Interviewer: Which surface of the target does this minibinder cover?

Designer: A mostly helical face of dihydroneopterin aldolase from Alphaproteobacteria, where hydrophobic side chains lie beside acidic ones. Every structure and binding outcome we discuss is computed, not measured.

Interviewer: The target sequence is: MADTQTISLSDIPVRLALGVPEAERARLQDVLVSLSLTVEAPPSPTRDDLAQTIDYDAIIHFLHDGLPAEGPIQLIETVADRIAAFVLSLSARIEAVEVRVKKPSVLAAPAMVSVSLTRHADPARRRQGLSIAEGGR

The starting binder is: MRIMNELLRRYAIERAKELPAENLKKFIKYIEKYFGGQNTEEFKKMMRYLKRLLKKKEKEEAQ

The two are predicted to dock like this:
């Protein structure tokens, strides 16, 4: 069992056309996105090497520009799934991601709606991606 | 400048296939904004594919 790091990004505001009713989807809504990434830990002692880090800025830009460009979404579960798919594609070193999406309550609803999704990298796809990344970088 | 590795290029292609033309156009602009500036053959090939896919979708949706 290999050592892992958990890297978290918390409560990122994201504006999305989201909801099952068409009228709800016609307007942008604010959601909060939190991520926990499980990444294979580097050998100890850890080198202070930028080439070994995950590009967190790419995640932020996806949430703010990339995901909204994909168009309206009905289900909060779909939001979480698309974020997980992007994050797992970002680096073969990412073994898993937990995505939490929280939709702030509307005036008529007293509670927030939230989903938490954990996706693991496909071992076959991750192994293939690691081989390609080492050879292509 | 951000490097778009093989896994991320695969993601972009597969996602693009599912998008209507309007959204694919916006998605291509996002890719160009945040990953454009690479001159790798792999990135250029992907961008050519995405633009051809957009033209195909535009024709199909205009009917």
């Amino acid at each position: 069992m290999a050592d892992t790091q958990t890297i978290s990004l918390s409560d990122i505001p994201v504006r999305l056309a989201l909801g099952v009713p068409e009228a709800e989807r016609a307007r942008l809504q604010d959601v909060l996105v939190s991520l926990s990434l499980t990444v294979e830990a580097p050998p100890s002692p850890t080198r202070d090497d930028l080439a070994q880090t995950i590009d967190y800025d790419a995640i932020i830009h996806f949430l703010h520009d990339g995901l909204p460009a994909e168009g309206p979404i009905q289900l909060i579960e779909t939001v979480a799934d698309r974020i997980a798919a992007f994050v797992l594609s970002l680096s073969a070193r990412i073994e898993a991601v937990e995505v939490r999406v929280k939709k702030p309550s509307v005036l008529a609803a007293p509670a927030m709606v939230s989903v938490s999704l954990t996706r693991h990298a496909d071992p076959a796809r991750r192994r293939q991606g690691l081989s390609i990344a080492e050879g292509g970088r | 400048m951000r490097i778009m590795n093989e896994l991320l290029r695969r993601y972009a292609i597969e996602r693009a296939k599912e998008l209507p033309a309007e959204n694919l156009k916006k998605f291509i602009k996002y890719i160009e904004k945040y990953f454009g500036g690479q001159n790798t053959e792999e990135f250029k090939k992907m961008m050519r594919y995405l633009k051809r896919l957009l033209k195909k979708k535009e024709k199909e949706e205009a009917q």

The first trial is N23S. Where does it sit?

Designer: In the binder's second helix, against target E70. Predicted affinity is essentially unchanged, so N23 stays. Serine also reaches E70, suggesting that a shorter polar side chain suffices.

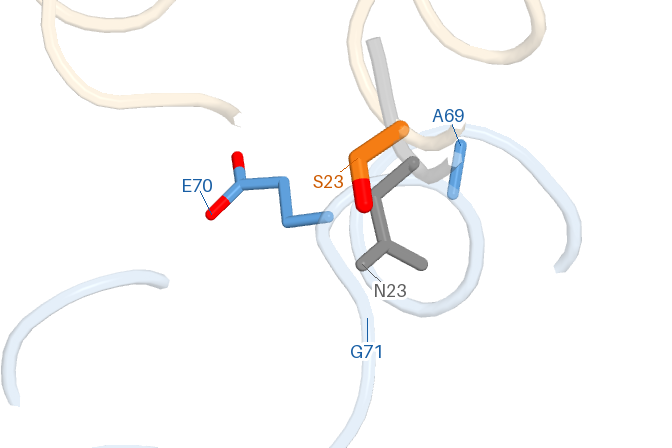
N23S, with the old side chain gray, the new one orange, and target A69, E70 and G71 blue. The close-ups each come from a single predicted structure, whose polar contacts are dashed; the text follows the consensus of the predictions, so the two can differ.

Interviewer: What about L8K?

Designer: L8, in the binder's first helix, rests on target F86 and S89 and shares a backbone hydrogen bond with S89. The substitution brings a large predicted loss. Lysine keeps that bond and meets target L90 but leaves F86, probably because its charge suits this hydrophobic patch poorly.

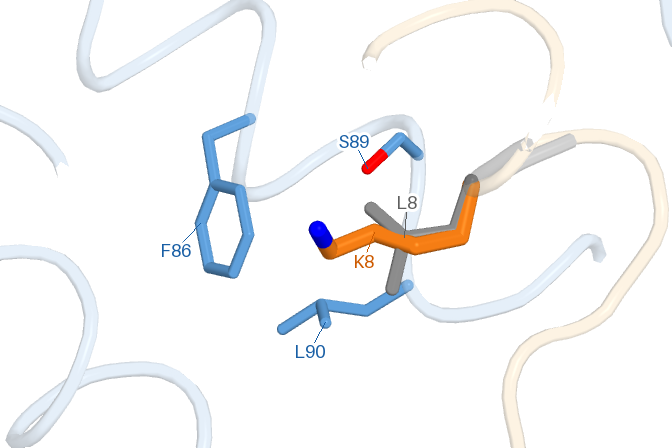
L8K beside target F86, S89 and L90.

Interviewer: And K26P/Y30L?

Designer: In the second helix, K26 touches target A69, while Y30 covers target F62, D65 and G66. The modelled interface deteriorates sharply. Proline only grazes A69, leucine retains just D65, and binder K33 loses its salt bridge to D65. Helix distortion by proline or removal of the ring could be responsible.

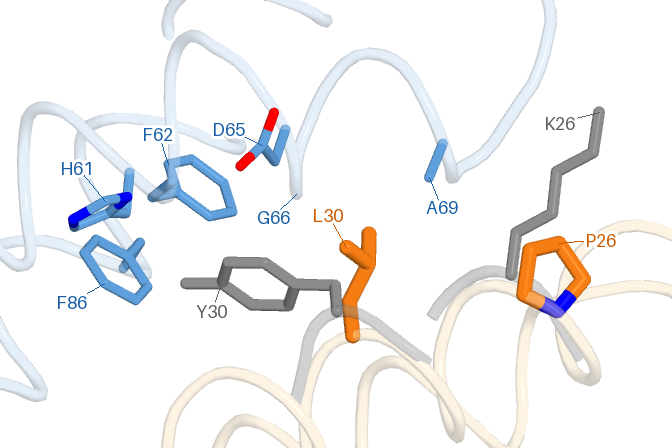
K26P/Y30L near target F62, D65, G66 and A69.

Interviewer: How does Y11L/N23K fare?

Designer: Y11, in the first helix, contacts target F62, A85, F86 and S89 and hydrogen-bonds to E70, which binder N23 also touches. Predicted affinity decreases greatly, and the binder has no reliable placement. Losing the well-connected tyrosine is a plausible cause, though the lysine may contribute.

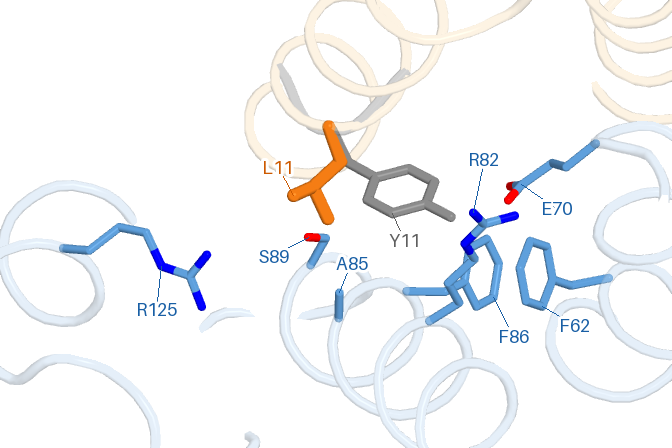
Y11L laid onto the earlier pose, among target F62, E70, A85, F86 and S89.

Interviewer: What happens with Y34F?

Designer: Y34, in the second helix, leans on target H61. The modelled interface holds steady, and tyrosine stays. Phenylalanine keeps the contact, so the hydroxyl seems dispensable in this design.

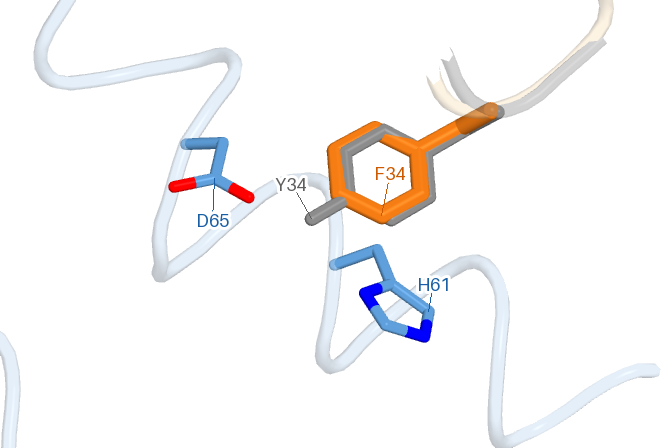
Y34F beside target H61 and D65.

Interviewer: And R15F?

Designer: R15, in the first helix, forms a salt bridge with target E70, although it also lies near the positive target R82. The change is predicted to destabilize the complex severely. No dependable pose emerges, but the attraction to E70 may outweigh any repulsion from R82.

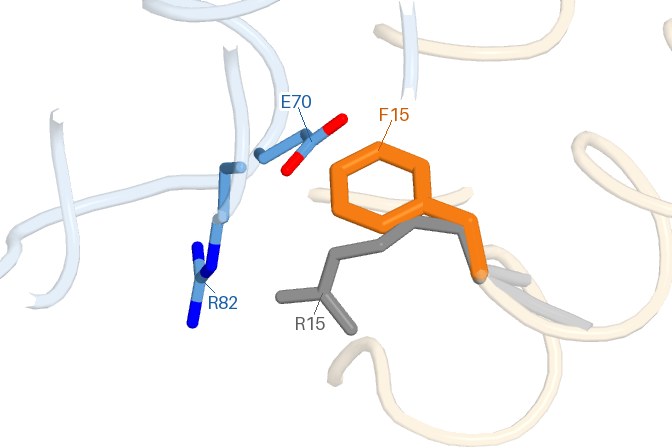
R15F laid onto the earlier pose, with target E70 and R82.

Interviewer: What does L8Y/L19E do?

Designer: L8 sits on target F86 and S89, and L19, in the loop between the binder's first two helices, touches target E70. There is a large predicted loss, with the binding geometry left uncertain. Tyrosine might crowd the patch, and glutamate might repel E70.

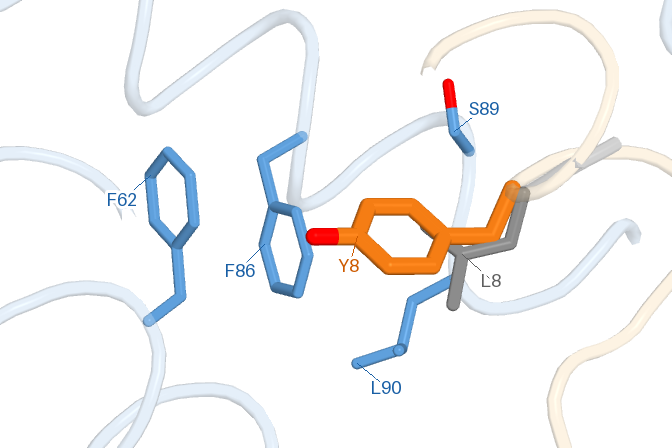
L8Y laid onto the earlier pose, near target F62, F86, S89 and L90.

Interviewer: How about E6T/F27G?

Designer: E6, in the first helix, touches target I132, and F27, in the second, lies against target E70. Predicted affinity decreases steeply. The binder cannot be placed with confidence. Glycine removes a ring and may loosen the helix, but its effect cannot be separated from threonine's.

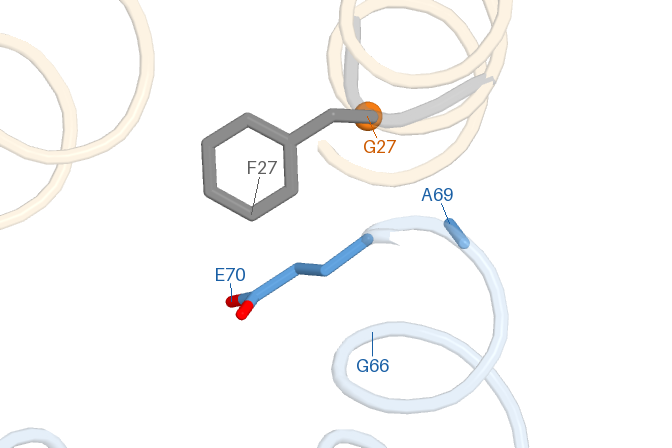
F27G laid onto the earlier pose, with target G66, A69 and E70.

Interviewer: And L7G/F27Y?

Designer: L7, in the first helix, contacts target S89 and A92, while F27 meets target E70. The modelled interface improves, making this the best design so far, and both substitutions carry forward. Y27 spreads across target G66, A69 and E70 and hydrogen-bonds to E70, while G7 only brushes S89. Binder L8 now reaches target L90, and binder Y11 settles against E70. A closer overall fit may explain the result, though neither substitution can claim it alone.

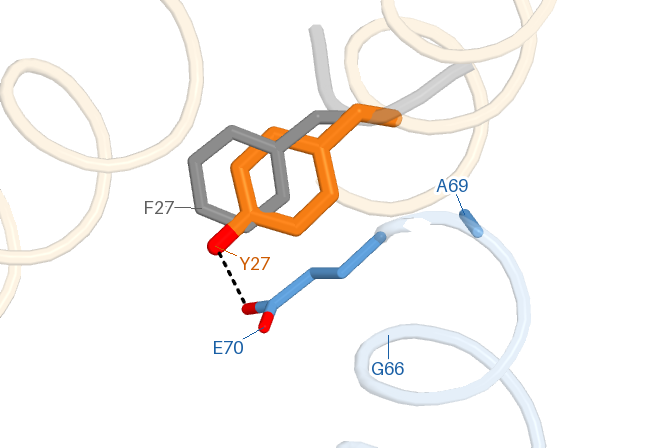
F27Y beside target G66, A69 and E70.

Interviewer: From there, what does L8F/Y27E do?

Designer: L8 now covers target F86, S89 and L90, and Y27 spans target G66, A69 and E70. The pair is predicted to destabilize the complex greatly. Without a trustworthy pose, I can only suggest crowding by phenylalanine or repulsion between the glutamate and E70.

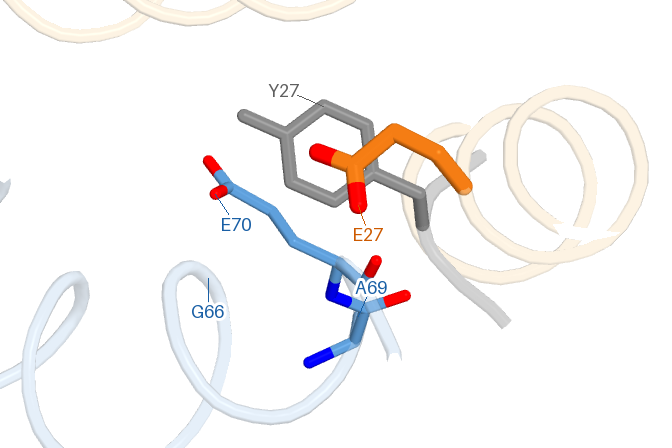
Y27E with target G66, A69 and E70.

Interviewer: What about K26R?

Designer: K26 scarcely reaches target A69 in this design. Predicted affinity stays about level, and lysine is retained. Arginine lies more fully against A69, which apparently adds little.

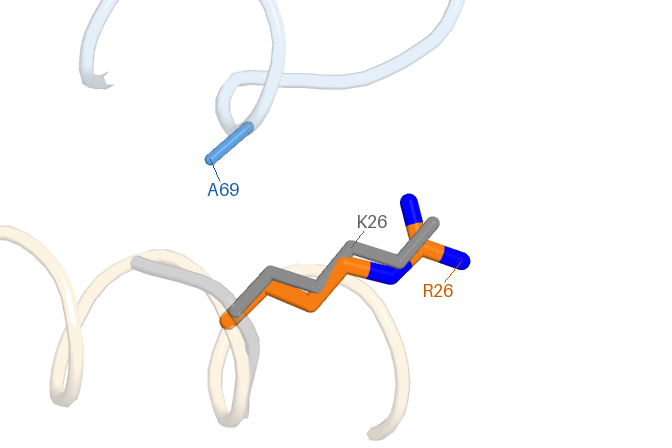
K26R beside target A69.

Interviewer: And Y30F/Y34W?

Designer: Y30 covers target F62, D65 and G66. Y34 here contacts target D57, A58 and H61, hydrogen-bonding to the A58 backbone. A large predicted loss follows. F30 adds H61, while W34 keeps H61 but trades D57 and A58 for contact and a hydrogen bond with D65. Binder Y11 no longer rests against target E70, and binder R10 approaches the similarly charged target R125. Either substitution might shift how the binder sits.

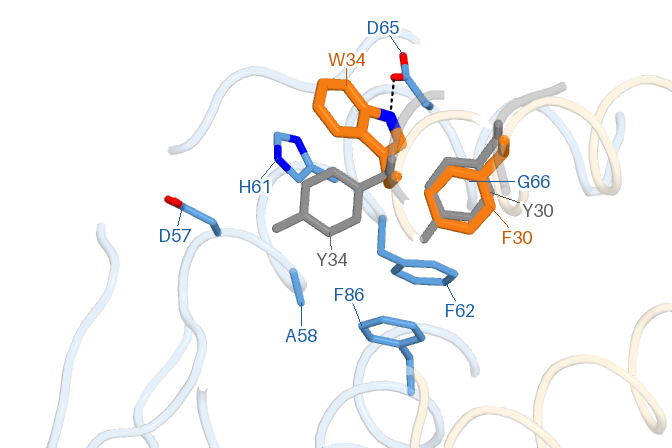
Y30F/Y34W near target D57, A58, H61, F62 and D65.

Interviewer: How does Y27R fare?

Designer: Y27 lies over target G66, A69 and E70, with a hydrogen bond to E70. The modelled interface deteriorates badly. Arginine keeps A69 and forms a salt bridge with E70, but it leaves G66, and binder Y11 loses its packing against E70. Complementary charge apparently cannot replace the ring's fit.

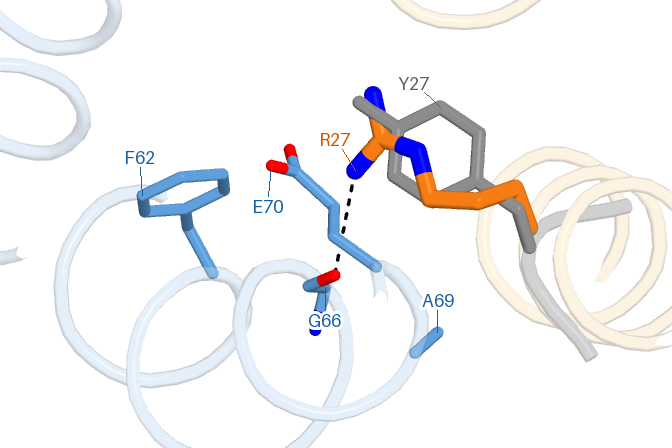
Y27R with target F62, G66, A69 and E70.

Interviewer: What happens with L8A/K33F?

Designer: L8 contacts target F86, S89 and L90, and K33, in the second helix, pairs with target D65. Predicted affinity decreases sharply. Alanine merely skims S89 and L90, and phenylalanine finds no lasting contact. Both the lost hydrophobic bulk and the missing salt bridge could matter.

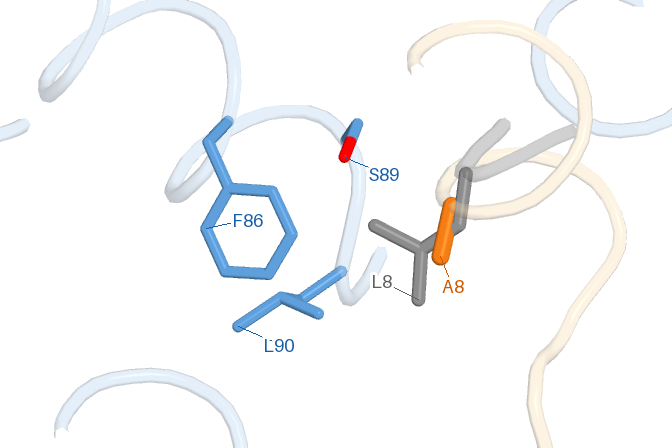
L8A beside target F86, S89 and L90.

Interviewer: And L19W/Y34A?

Designer: L19 touches target E70, and Y34 meets target D57, A58 and H61. The predicted loss is large. Tryptophan still touches E70, but binder R15 loses its packing there and binder Y27 its hydrogen bond. Alanine keeps only H61. Crowding around E70, reduced coverage at position 34, or both may be responsible.

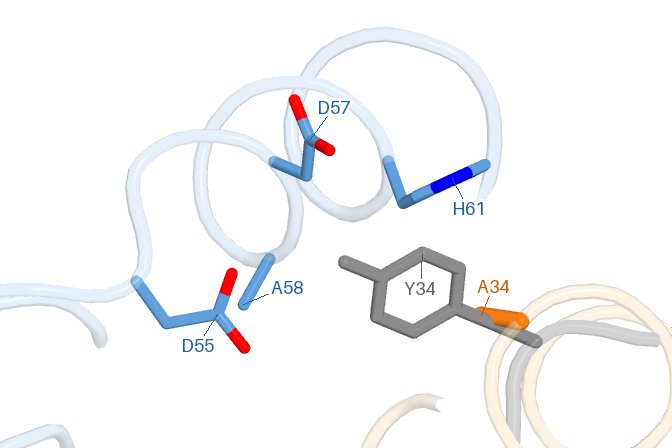
Y34A near target D55, D57, A58 and H61.

Interviewer: What about L8N?

Designer: It replaces the leucine lying on target F86, S89 and L90, and is predicted to destabilize the complex strongly. Asparagine hydrogen-bonds to S89 and its backbone but leaves both hydrophobic residues. As with lysine, polar contacts seem a poor exchange for nonpolar packing.

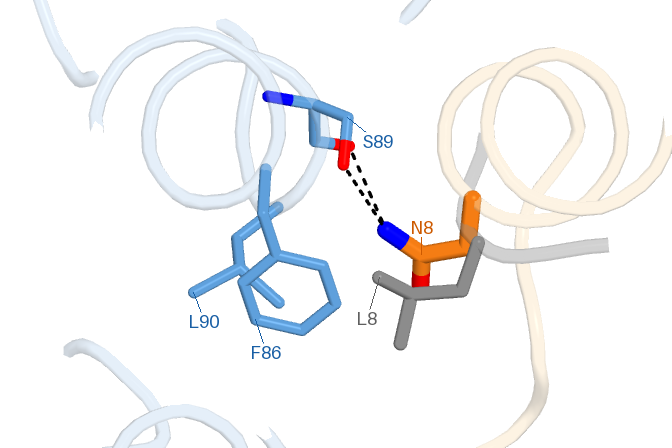
L8N beside target F86, S89 and L90.

Interviewer: How about G7L/R9I?

Designer: G7 grazes target S89, and R9, also in the first helix, has no consistent target contact. The modelled interface deteriorates greatly. Leucine regains S89, while isoleucine finds no steady partner. Binder Y11 loses packing against target E70, binder Y27 leaves target G66, and binder N23 loses a hydrogen bond to the target A69 backbone. Restored bulk might displace the binder, but R9I could also act indirectly.

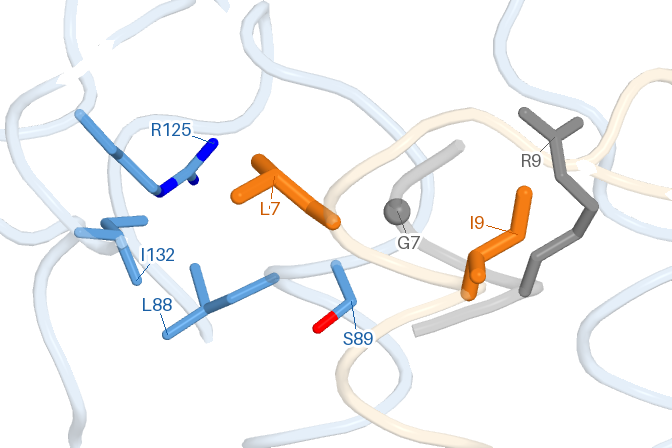
G7L/R9I near target L88, S89, R125 and I132.

Interviewer: And L19I?

Designer: L19 rests against target E70 from the binder's loop. Predicted affinity increases, and I19 joins the best design so far. Isoleucine keeps that contact, and binder N23 gains packing against target E70 and G71, although binder Y27 loses its hydrogen bond to E70. Branching nearer the backbone may seat this loop more favorably.

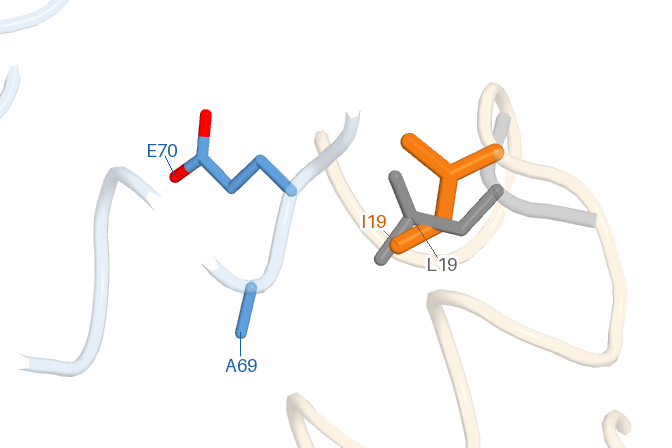
L19I beside target A69 and E70.

Interviewer: What does Y30F do alone?

Designer: Y30 still covers target F62, D65 and G66. Removing its hydroxyl brings a large predicted loss. Phenylalanine keeps those partners and adds target H61, so the hydroxyl appears important for a reason the contacts do not reveal.

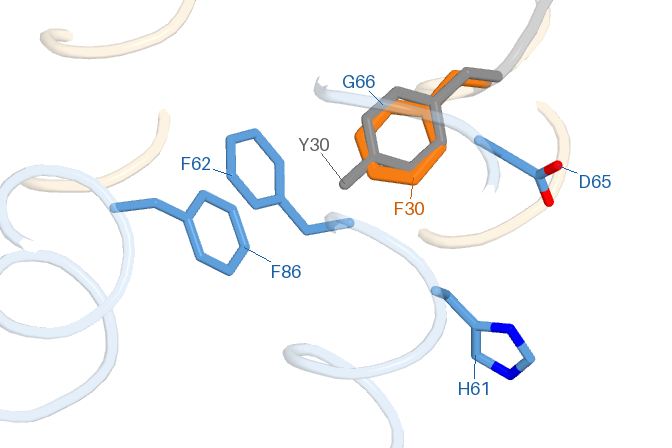
Y30F among target H61, F62, D65, G66 and F86.

Interviewer: Which design is best overall?

Designer: The one carrying L7G/L19I/F27Y, which shows a predicted gain over the start and a confidently modelled interface. Its sequence is: MRIMNEGLRRYAIERAKEIPAENLKKYIKYIEKYFGGQNTEEFKKMMRYLKRLLKKKEKEEAQ

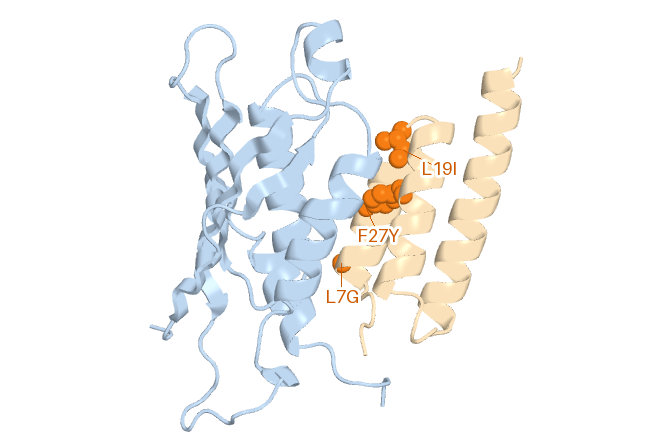
The final complex, with the target pale blue, the binder pale orange and the L7G/L19I/F27Y changes as orange spheres.

Interviewer: What does this target want from a binder?

Designer: The predictions favor leucine at binder position 8 against target F86 and L90, where charged or polar replacements do poorly. Smaller and aromatic replacements also lose, though only paired with other substitutions. Around target E70, they favor binder Y11, which also reaches the hydrophobic patch, a positive R15, isoleucine over leucine at 19, and an aromatic ring at 27, best as tyrosine together with G7.

They also favor tyrosine specifically at binder position 30, over target F62, D65 and G66, and a tyrosine or phenylalanine ring at 34 beside target H61. Binder R2 pairs with target D55 and D57, but its importance is untested. Positions 23 and 26 tolerate the conservative changes tried. The predictions argue against trading close packing for an extra salt bridge or hydrogen bond and, more tentatively, against acidic side chains near target E70 or helix-breaking residues in the binder's second helix.